# Shaping a minibinder for a Leptospira PilZ domain-containing protein

A phenylalanine near the end of a target helix offers a broad aromatic face to any approaching binder. Around it lie a histidine, several charged side chains and a second phenylalanine on a loop. This site belongs to a PilZ domain-containing protein from Leptospira.

Target sequence: MADSKQSIFSDSYSKYGGAKQKRKDARVKLDVPCTVELVKTKTGPVTGHLSDLGTGGLAFQTTAIFYEGDHVKIQFSLNQNPLEIMGTVHRTAGKTTSVIFKPLAASEHQIVQEFIHKHYFDPKLKK

The 72-residue starting minibinder meets it with two helices: NRLQRQMDAIDRRGRRAKRELYRELRRLRRQGPQADEAIRRLLDTAWDEMMRLRDEWHRLERQLRRQQRQQQ

In silico complex, binder last:
């Protein structure tokens, strides 16, 4: 298969959930540093790493403990675009904490969606 | 092979849609923050189209692999 031309679609299945990936629920896997802070208690930020990201939520890994229902502020950068996103902890499992976003502002949504779009359809960014 | 030609056509449509997306993004970004909602809708629309094309491309790829196995 040395003469195959690489399709913009060939890598988008194997990396991001195959045929079962819903278009509006797309998540990308990543390892991006973040800080997370409880909104109401002001206990100070903790560090972690995003493990996946979509337009409706994310998951991060940390040694700190969060509980379902906690309101959090999450700060990180995508392609040098700083983001500060509010959300609610949906689930914790092991070291992973899942968060559902408050509805994103249009500017936030476009940064996240463009990042996801590039990760699915721009092969040079997947290296 | 007809399956490969169909897959190539879908890939060309995807590449064209991608170029059109980034051209329109550049145009809207020049308008400043008041274009943010238009940019959001553009990205959502382009995403839906690209995912439809992706799903069809992979459907055809599975058919091509089955065809190749049947020729053993």
């Amino acid at each position: 298969m040395a003469d195959s031309k690489q399709s913009i679609f060939s890598d988008s299945y194997s990396k991001y959930g195959g045929a079962k990936q819903k278009r509006k629920d797309a998540r990308v896997k990543l390892d991006v540093p973040c800080t997370v802070e409880l909104v109401k208690t002001k206990t100070g930020p903790v560090t972690g790493h995003l493990s996946d990201l979509g337009t409706g939520g994310l998951a991060f890994q940390t040694t700190a403990i969060f509980y379902e229902g906690d309101h959090v502020k999450i700060q990180f950068s995508l392609n040098q675009n700083p983001l500060e996103i509010m959300g609610t902890v949906h689930r914790t499992a092991g070291k992973t904490t899942s968060v559902i976003f408050k509805p994103l502002a249009a500017s936030e949504h476009q940064i996240v969606q463009e990042f996801i779009h590039k990760h699915y359809f721009d092969p040079k960014l997947k290296k | 092979n007809r399956l490969q030609r169909q897959m190539d056509a879908i890939d060309r449509r995807g590449r064209r849609a991608k170029r059109e997306l980034y051209r329109e993004l550049r145009r809207l970004r020049r308008q400043g923050p008041q274009a943010d909602e238009a940019i959001r809708r553009l990205l959502d629309t382009a995403w839906d189209e690209m995912m439809r094309l992706r799903d069809e491309w992979h459907r055809l790829e599975r058919q091509l692999r089955r065809q190749q196995r049947q020729q053993q």

Every structure and outcome here is computed, and none is measured in an assay.

## Design 1: arginine 54 to tyrosine

On binder helix 2, Arg54 touches target Phe9, Ser12, Tyr13 and Phe121 and hydrogen-bonds to the Gly18 backbone. Does tyrosine suit these aromatic surroundings?

Result: Predicted affinity falls, and no reliable pose emerges. Arginine's flexible reach may be hard for a ring to copy.

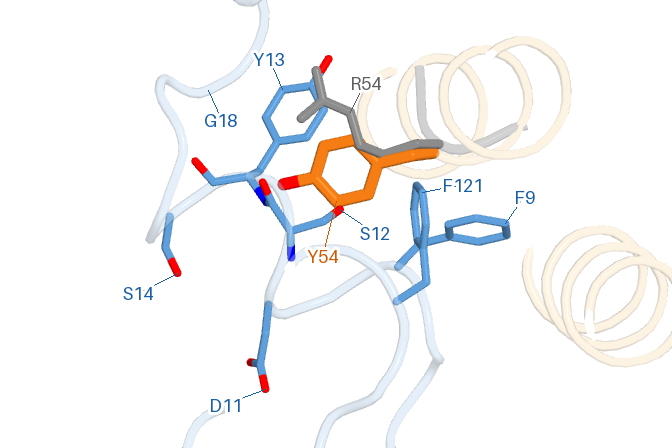
Arginine 54 (gray) to tyrosine (orange), overlaid on the earlier pose near target Phe9, Tyr13 and Phe121 (blue). These views use one predicted model apiece and draw its polar contacts as dashes; the text counts only contacts that most of the models share.

## Design 2: leucine 21 to alanine

Binder Leu21, on helix 1, rests against target His117. What does trimming it do?

Result: Computed binding goes up, making this the current lead. The binder shifts: Ala21 meets target Phe121, and binder Tyr22 moves from target Lys118 to Asp122 and Pro123, while binder Arg29 loses its salt bridge to target Glu114. The smaller side chain probably permits this different seating.

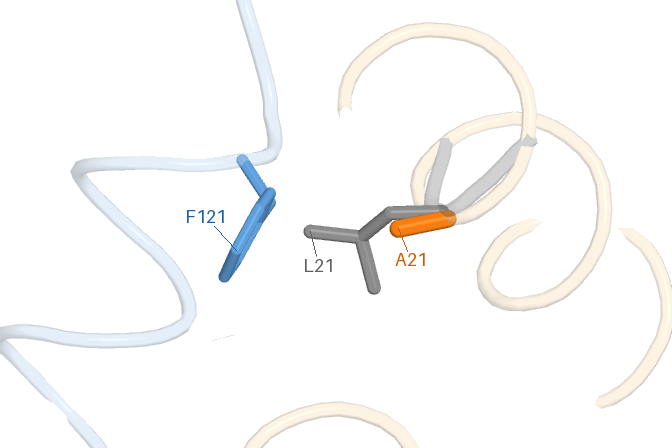
Leucine 21 to alanine in the new pose, beside target Phe121.

## Design 3: arginine 15 to glutamine, leucine 43 to phenylalanine

Binder Arg15, on helix 1, touches target Ile8 and hydrogen-bonds to the Gln6 backbone. Leu43, on helix 2, contacts target His117, Lys118 and Phe121. How does this pair of substitutions fare?

Result: It is predicted to bind far worse, with no dependable pose. Either substitution could be responsible.

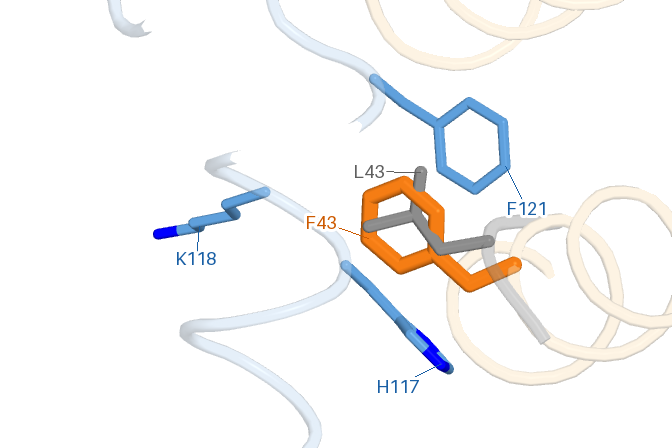
Leucine 43 to phenylalanine, with target His117, Lys118 and Phe121.

## Design 4: methionine 50 to tyrosine, tryptophan 57 to tyrosine

On helix 2, Met50 lies against target Phe9, Tyr120 and Phe121. Binder Trp57 touches target Phe9 and Ser10 and hydrogen-bonds to Ser7. Can tyrosine serve in both places?

Result: Predicted affinity falls sharply, and placement becomes uncertain. Tyrosine may lack both methionine's pliability and tryptophan's breadth.

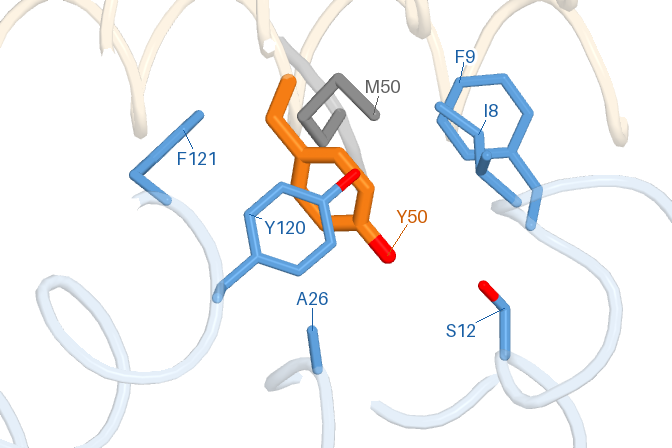
Methionine 50 to tyrosine, among target Phe9, Tyr120 and Phe121.

## Design 5: aspartate 11 to arginine, methionine 51 to isoleucine

Asp11, on helix 1, hydrogen-bonds to target Ser7 and the Ile8 backbone. Met51, on helix 2, touches target Ala26. What follows from reversing a charge and adding a branch?

Result: The pair is predicted to destabilize the complex greatly, leaving no trustworthy pose. Losing aspartate's hydrogen-bond acceptors is one possible cause, though isoleucine may contribute.

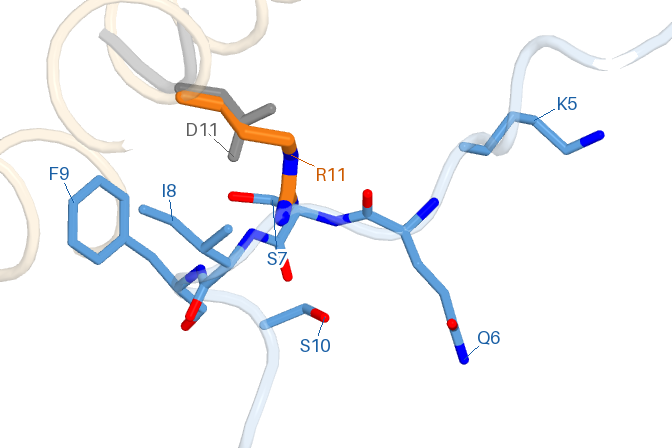
Aspartate 11 to arginine, overlaid on the earlier pose near target Ser7 and Ile8.

## Design 6: leucine 43 to phenylalanine

Binder Leu43 still contacts target His117, Lys118 and Phe121. What does phenylalanine do alone?

Result: Computed binding goes down. The ring keeps the same partners, but binder Asp44 loses its hydrogen bond to target His117, suggesting that extra bulk fits awkwardly in this pose.

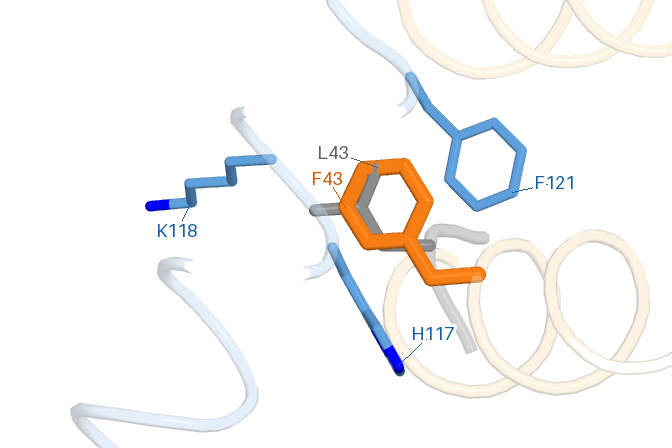
Leucine 43 to phenylalanine, beside target His117, Lys118 and Phe121.

## Design 7: arginine 15 to glutamine

And what of glutamine alone, where binder Arg15 reaches target Gln6 and Ile8?

Result: Predicted affinity is essentially unchanged, and the current lead stays. Gln15 keeps the Ile8 contact but drops the hydrogen bond, which therefore seems dispensable here. Neither single substitution reproduces the large loss of design 3.

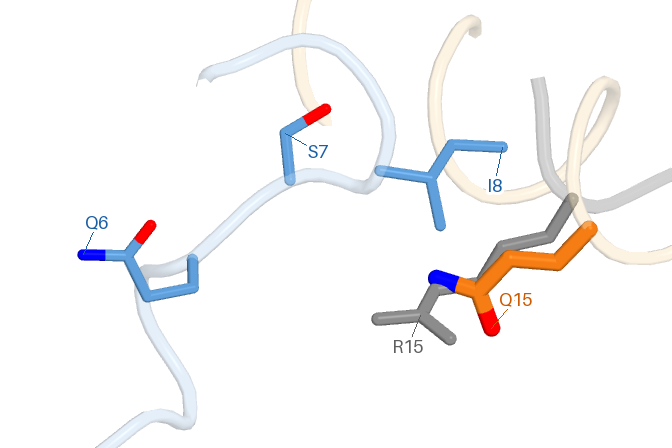
Arginine 15 to glutamine, with target Gln6, Ser7 and Ile8.

## Design 8: lysine 18 to glycine, arginine 54 to glutamine

Lys18, on helix 1, leans on target Tyr120 and Phe121, while binder Arg54 now touches target Phe9. What if both become smaller and neutral?

Result: Computed binding goes down steeply, without a well-defined pose. Glycine removes packing surface and may loosen the helix, but its effect cannot be separated from glutamine's.

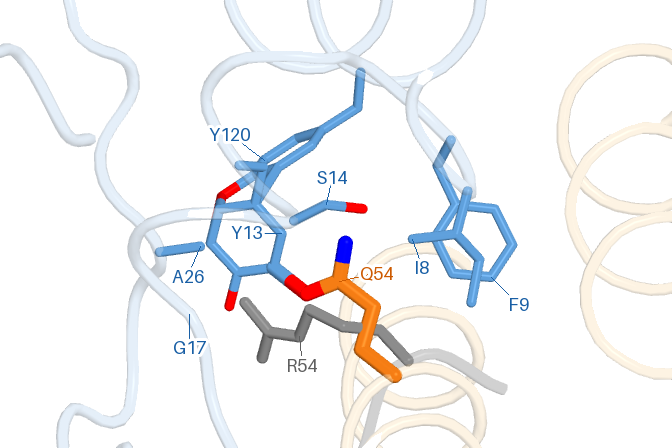
Arginine 54 to glutamine, near target Phe9 and Tyr13.

## Design 9: leucine 43 to histidine, methionine 50 to isoleucine

Binder Leu43 and Met50 both touch target Phe121, with His117 and Phe9 among their respective neighbors. How do a polar ring and a branched chain compare?

Result: This design is predicted to bind much worse and cannot be placed reliably. Either substitution might disturb the nonpolar packing around Phe121.

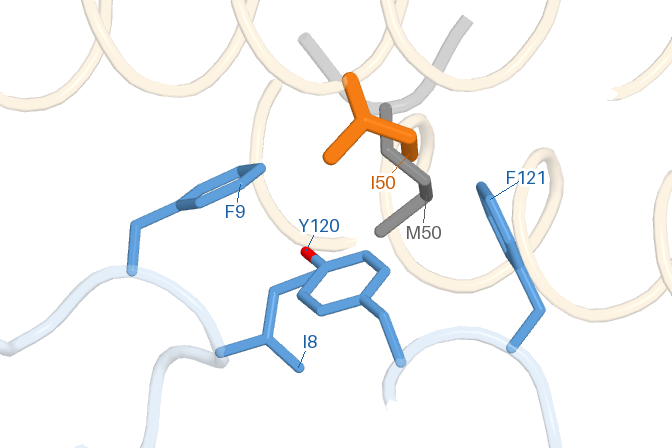
Methionine 50 to isoleucine, with target Phe9, Tyr120 and Phe121.

## Design 10: arginine 40 to leucine, arginine 54 to histidine

On helix 2, Arg40 forms a salt bridge with target Glu114, and Arg54 meets target Phe9. What happens when both arginines go?

Result: Predicted affinity falls a long way, and the pose is unresolved. Position 54 is a suspect, given design 1, but is not isolated here.

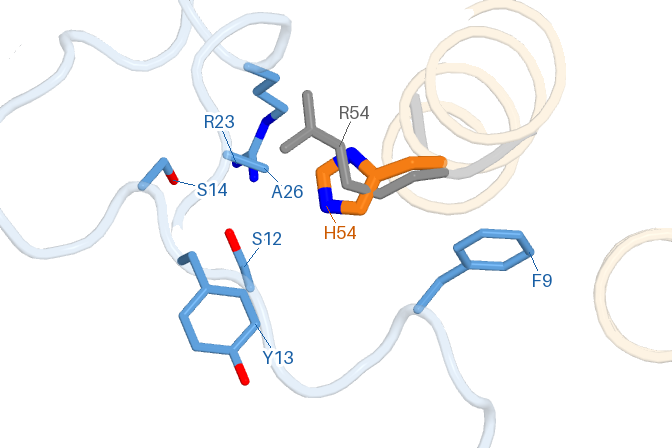
Arginine 54 to histidine, near target Phe9, Tyr13 and Arg23.

## Design 11: lysine 18 to tyrosine, arginine 40 to leucine

Binder Lys18 contacts target Tyr120 and Phe121, and binder Arg40 pairs with target Glu114. How does the same leucine fare alongside a tyrosine?

Result: The pair is predicted to stabilize the complex and joins Ala21 in the current lead. Tyr18 lies against target Phe121, Asp122 and Pro123, and Leu40 against Ala106, His109 and Gln110. The pose shifts, bringing binder Tyr22 to target Glu114 and Lys118 and taking Ala21 out of contact. Broader packing along the target helix plausibly helps, though neither substitution earns sole credit.

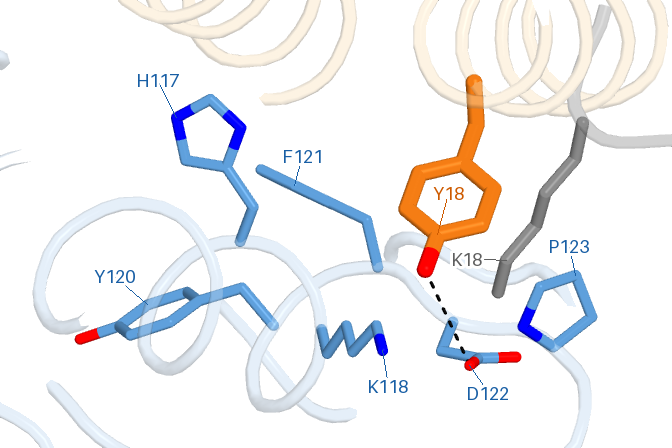
Lysine 18 to tyrosine, with target Phe121, Asp122 and Pro123.

## Design 12: isoleucine 39 to threonine, leucine 43 to phenylalanine

On helix 2, Ile39 and Leu43 both touch target Gln110. Leu43 also meets target Gln113, and its backbone hydrogen-bonds to His117. Does this pose accommodate threonine and phenylalanine?

Result: Computed binding goes far down, with no credible pose. Threonine may weaken nonpolar packing, or the ring may fit poorly.

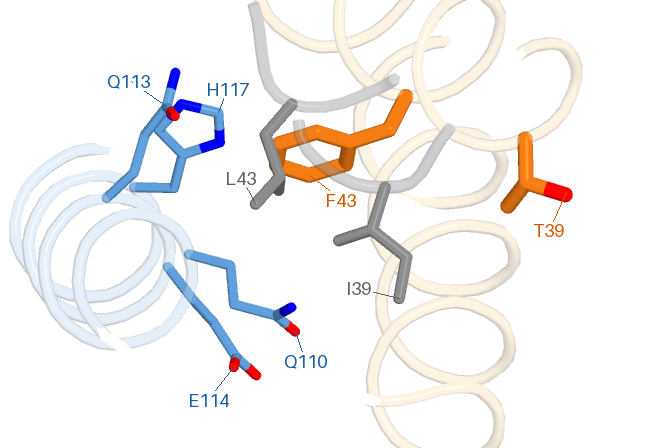
Leucine 43 to phenylalanine and isoleucine 39 to threonine, overlaid on the earlier pose by target Gln110, Gln113 and His117.

## Design 13: tryptophan 47 to aspartate, arginine 62 to phenylalanine

On helix 2, Trp47 sits among target Arg23, Ala26, Ile116, His117, Tyr120 and Phe121, while Arg62 only grazes target Tyr13. What comes of removing one aromatic group and adding another?

Result: The exchange is predicted to destabilize the complex severely, and placement is unreliable. A likely cause is that small, charged aspartate cannot fill tryptophan's largely nonpolar pocket, although neither substitution is tested alone.

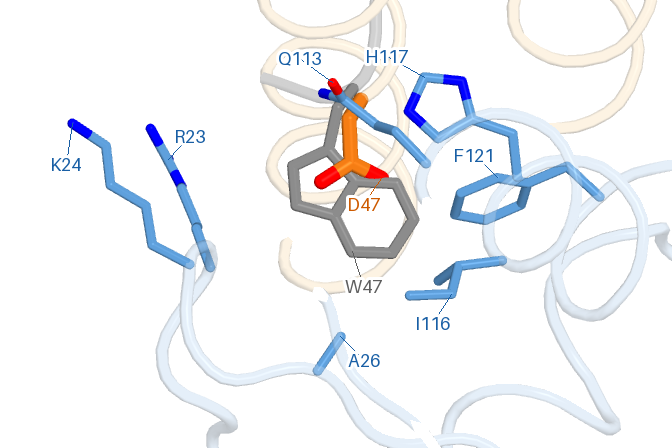
Tryptophan 47 to aspartate, overlaid on the earlier pose among target Arg23, Ile116, His117 and Phe121.

## Design 14: alanine 46 to valine, arginine 52 to methionine

Also on helix 2, Ala46 skims target His117, and Arg52 rests against the similarly positive target Arg23. What is the effect of enlarging one and neutralizing the other?

Result: Predicted affinity falls. Val46 gains little contact, and Met52 has no lasting partner. Among other losses, binder Asp55 gives up its salt bridge to Arg23, and these losses may outweigh any relief from repulsion.

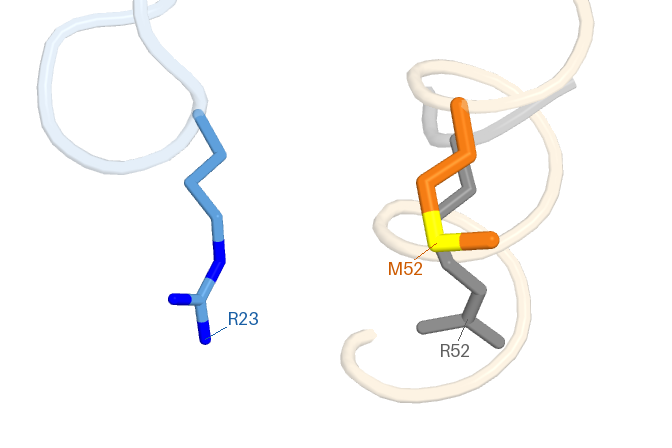
Arginine 52 to methionine, with target Arg23.

## Design 15: tyrosine 18 to alanine, arginine 29 to alanine

On helix 1, Tyr18 covers target Phe121, Asp122 and Pro123, while Arg29 hydrogen-bonds to target Gln110 and again pairs with Glu114. What does trimming do here?

Result: The design is predicted to bind far worse and has no clear pose. Lost aromatic packing, lost charge pairing or both could explain it.

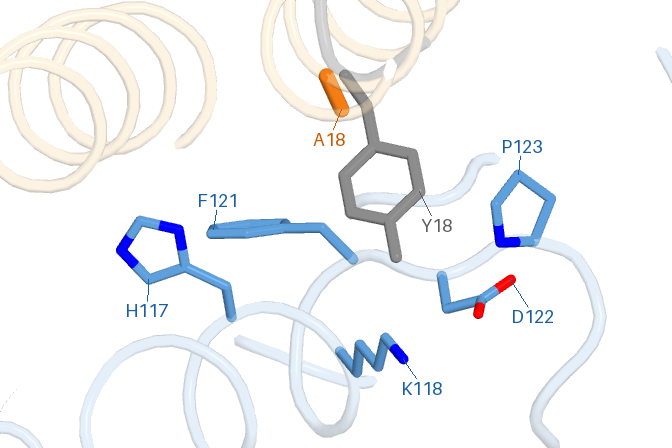
Tyrosine 18 to alanine, overlaid on the earlier pose near target Phe121, Asp122 and Pro123.

## Design 16: alanine 21 to leucine, leucine 43 to phenylalanine

Binder Ala21 has no consistent target contact, while Leu43 meets target Gln110, Gln113 and His117. What if both grow?

Result: Predicted affinity rises, and this becomes the current lead. Phe43 contacts target Gln113, Glu114 and His117, and binder Leu21 and Tyr18 also close around that histidine. Phenylalanine may need these neighbors to fit, which would account for its earlier showings, but its own contribution is not isolated.

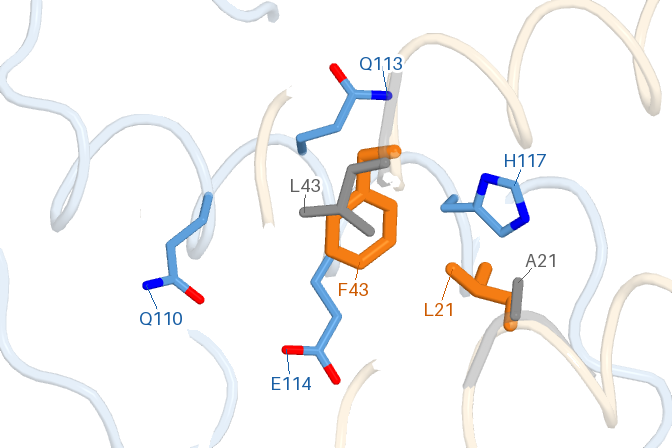
Leucine 43 to phenylalanine and alanine 21 to leucine, with target Gln113, Glu114 and His117.

## What does this target want from a binder?

Design 16 is the best overall and is predicted to bind far better than the start. It carries Tyr18, Leu40 and Phe43, with the original Leu21 restored.

Final sequence: NRLQRQMDAIDRRGRRAYRELYRELRRLRRQGPQADEAILRLFDTAWDEMMRLRDEWHRLERQLRRQQRQQQ

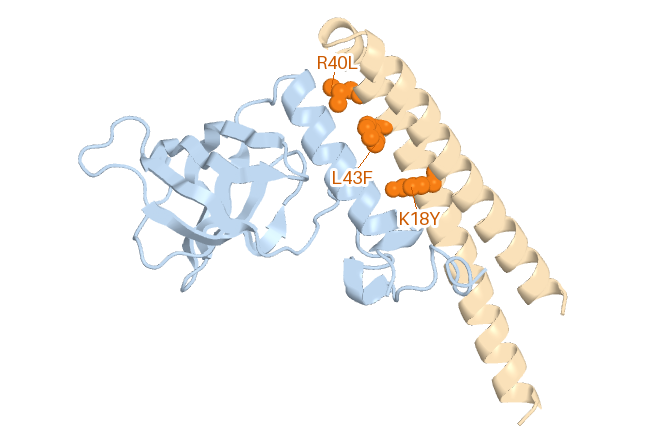
The final complex, with the target pale blue, the binder pale orange and side chains that differ from the start as orange spheres.

Along the target helix, the predictions favor broad nonpolar coverage. Binder Trp47 fills the pocket beside target Phe121, binder Tyr18, Leu21 and Phe43 together surround target His117, and aliphatic Ile39 and Leu40 meet target Gln110. Positively charged binder Arg29 complements target Glu114.

At the target's Phe9 loop, they favor keeping the binder's flexible Met50, long Arg54 and broad Trp57, with Asp11 accepting hydrogen bonds. Position 15 tolerates glutamine as a lone substitution.

The predictions argue against replacing Arg54, stripping positions 18 or 47 down to small residues, or enlarging position 43 without regard to its neighbors. Most of these preferences come from paired substitutions, so they describe combinations more firmly than single residues.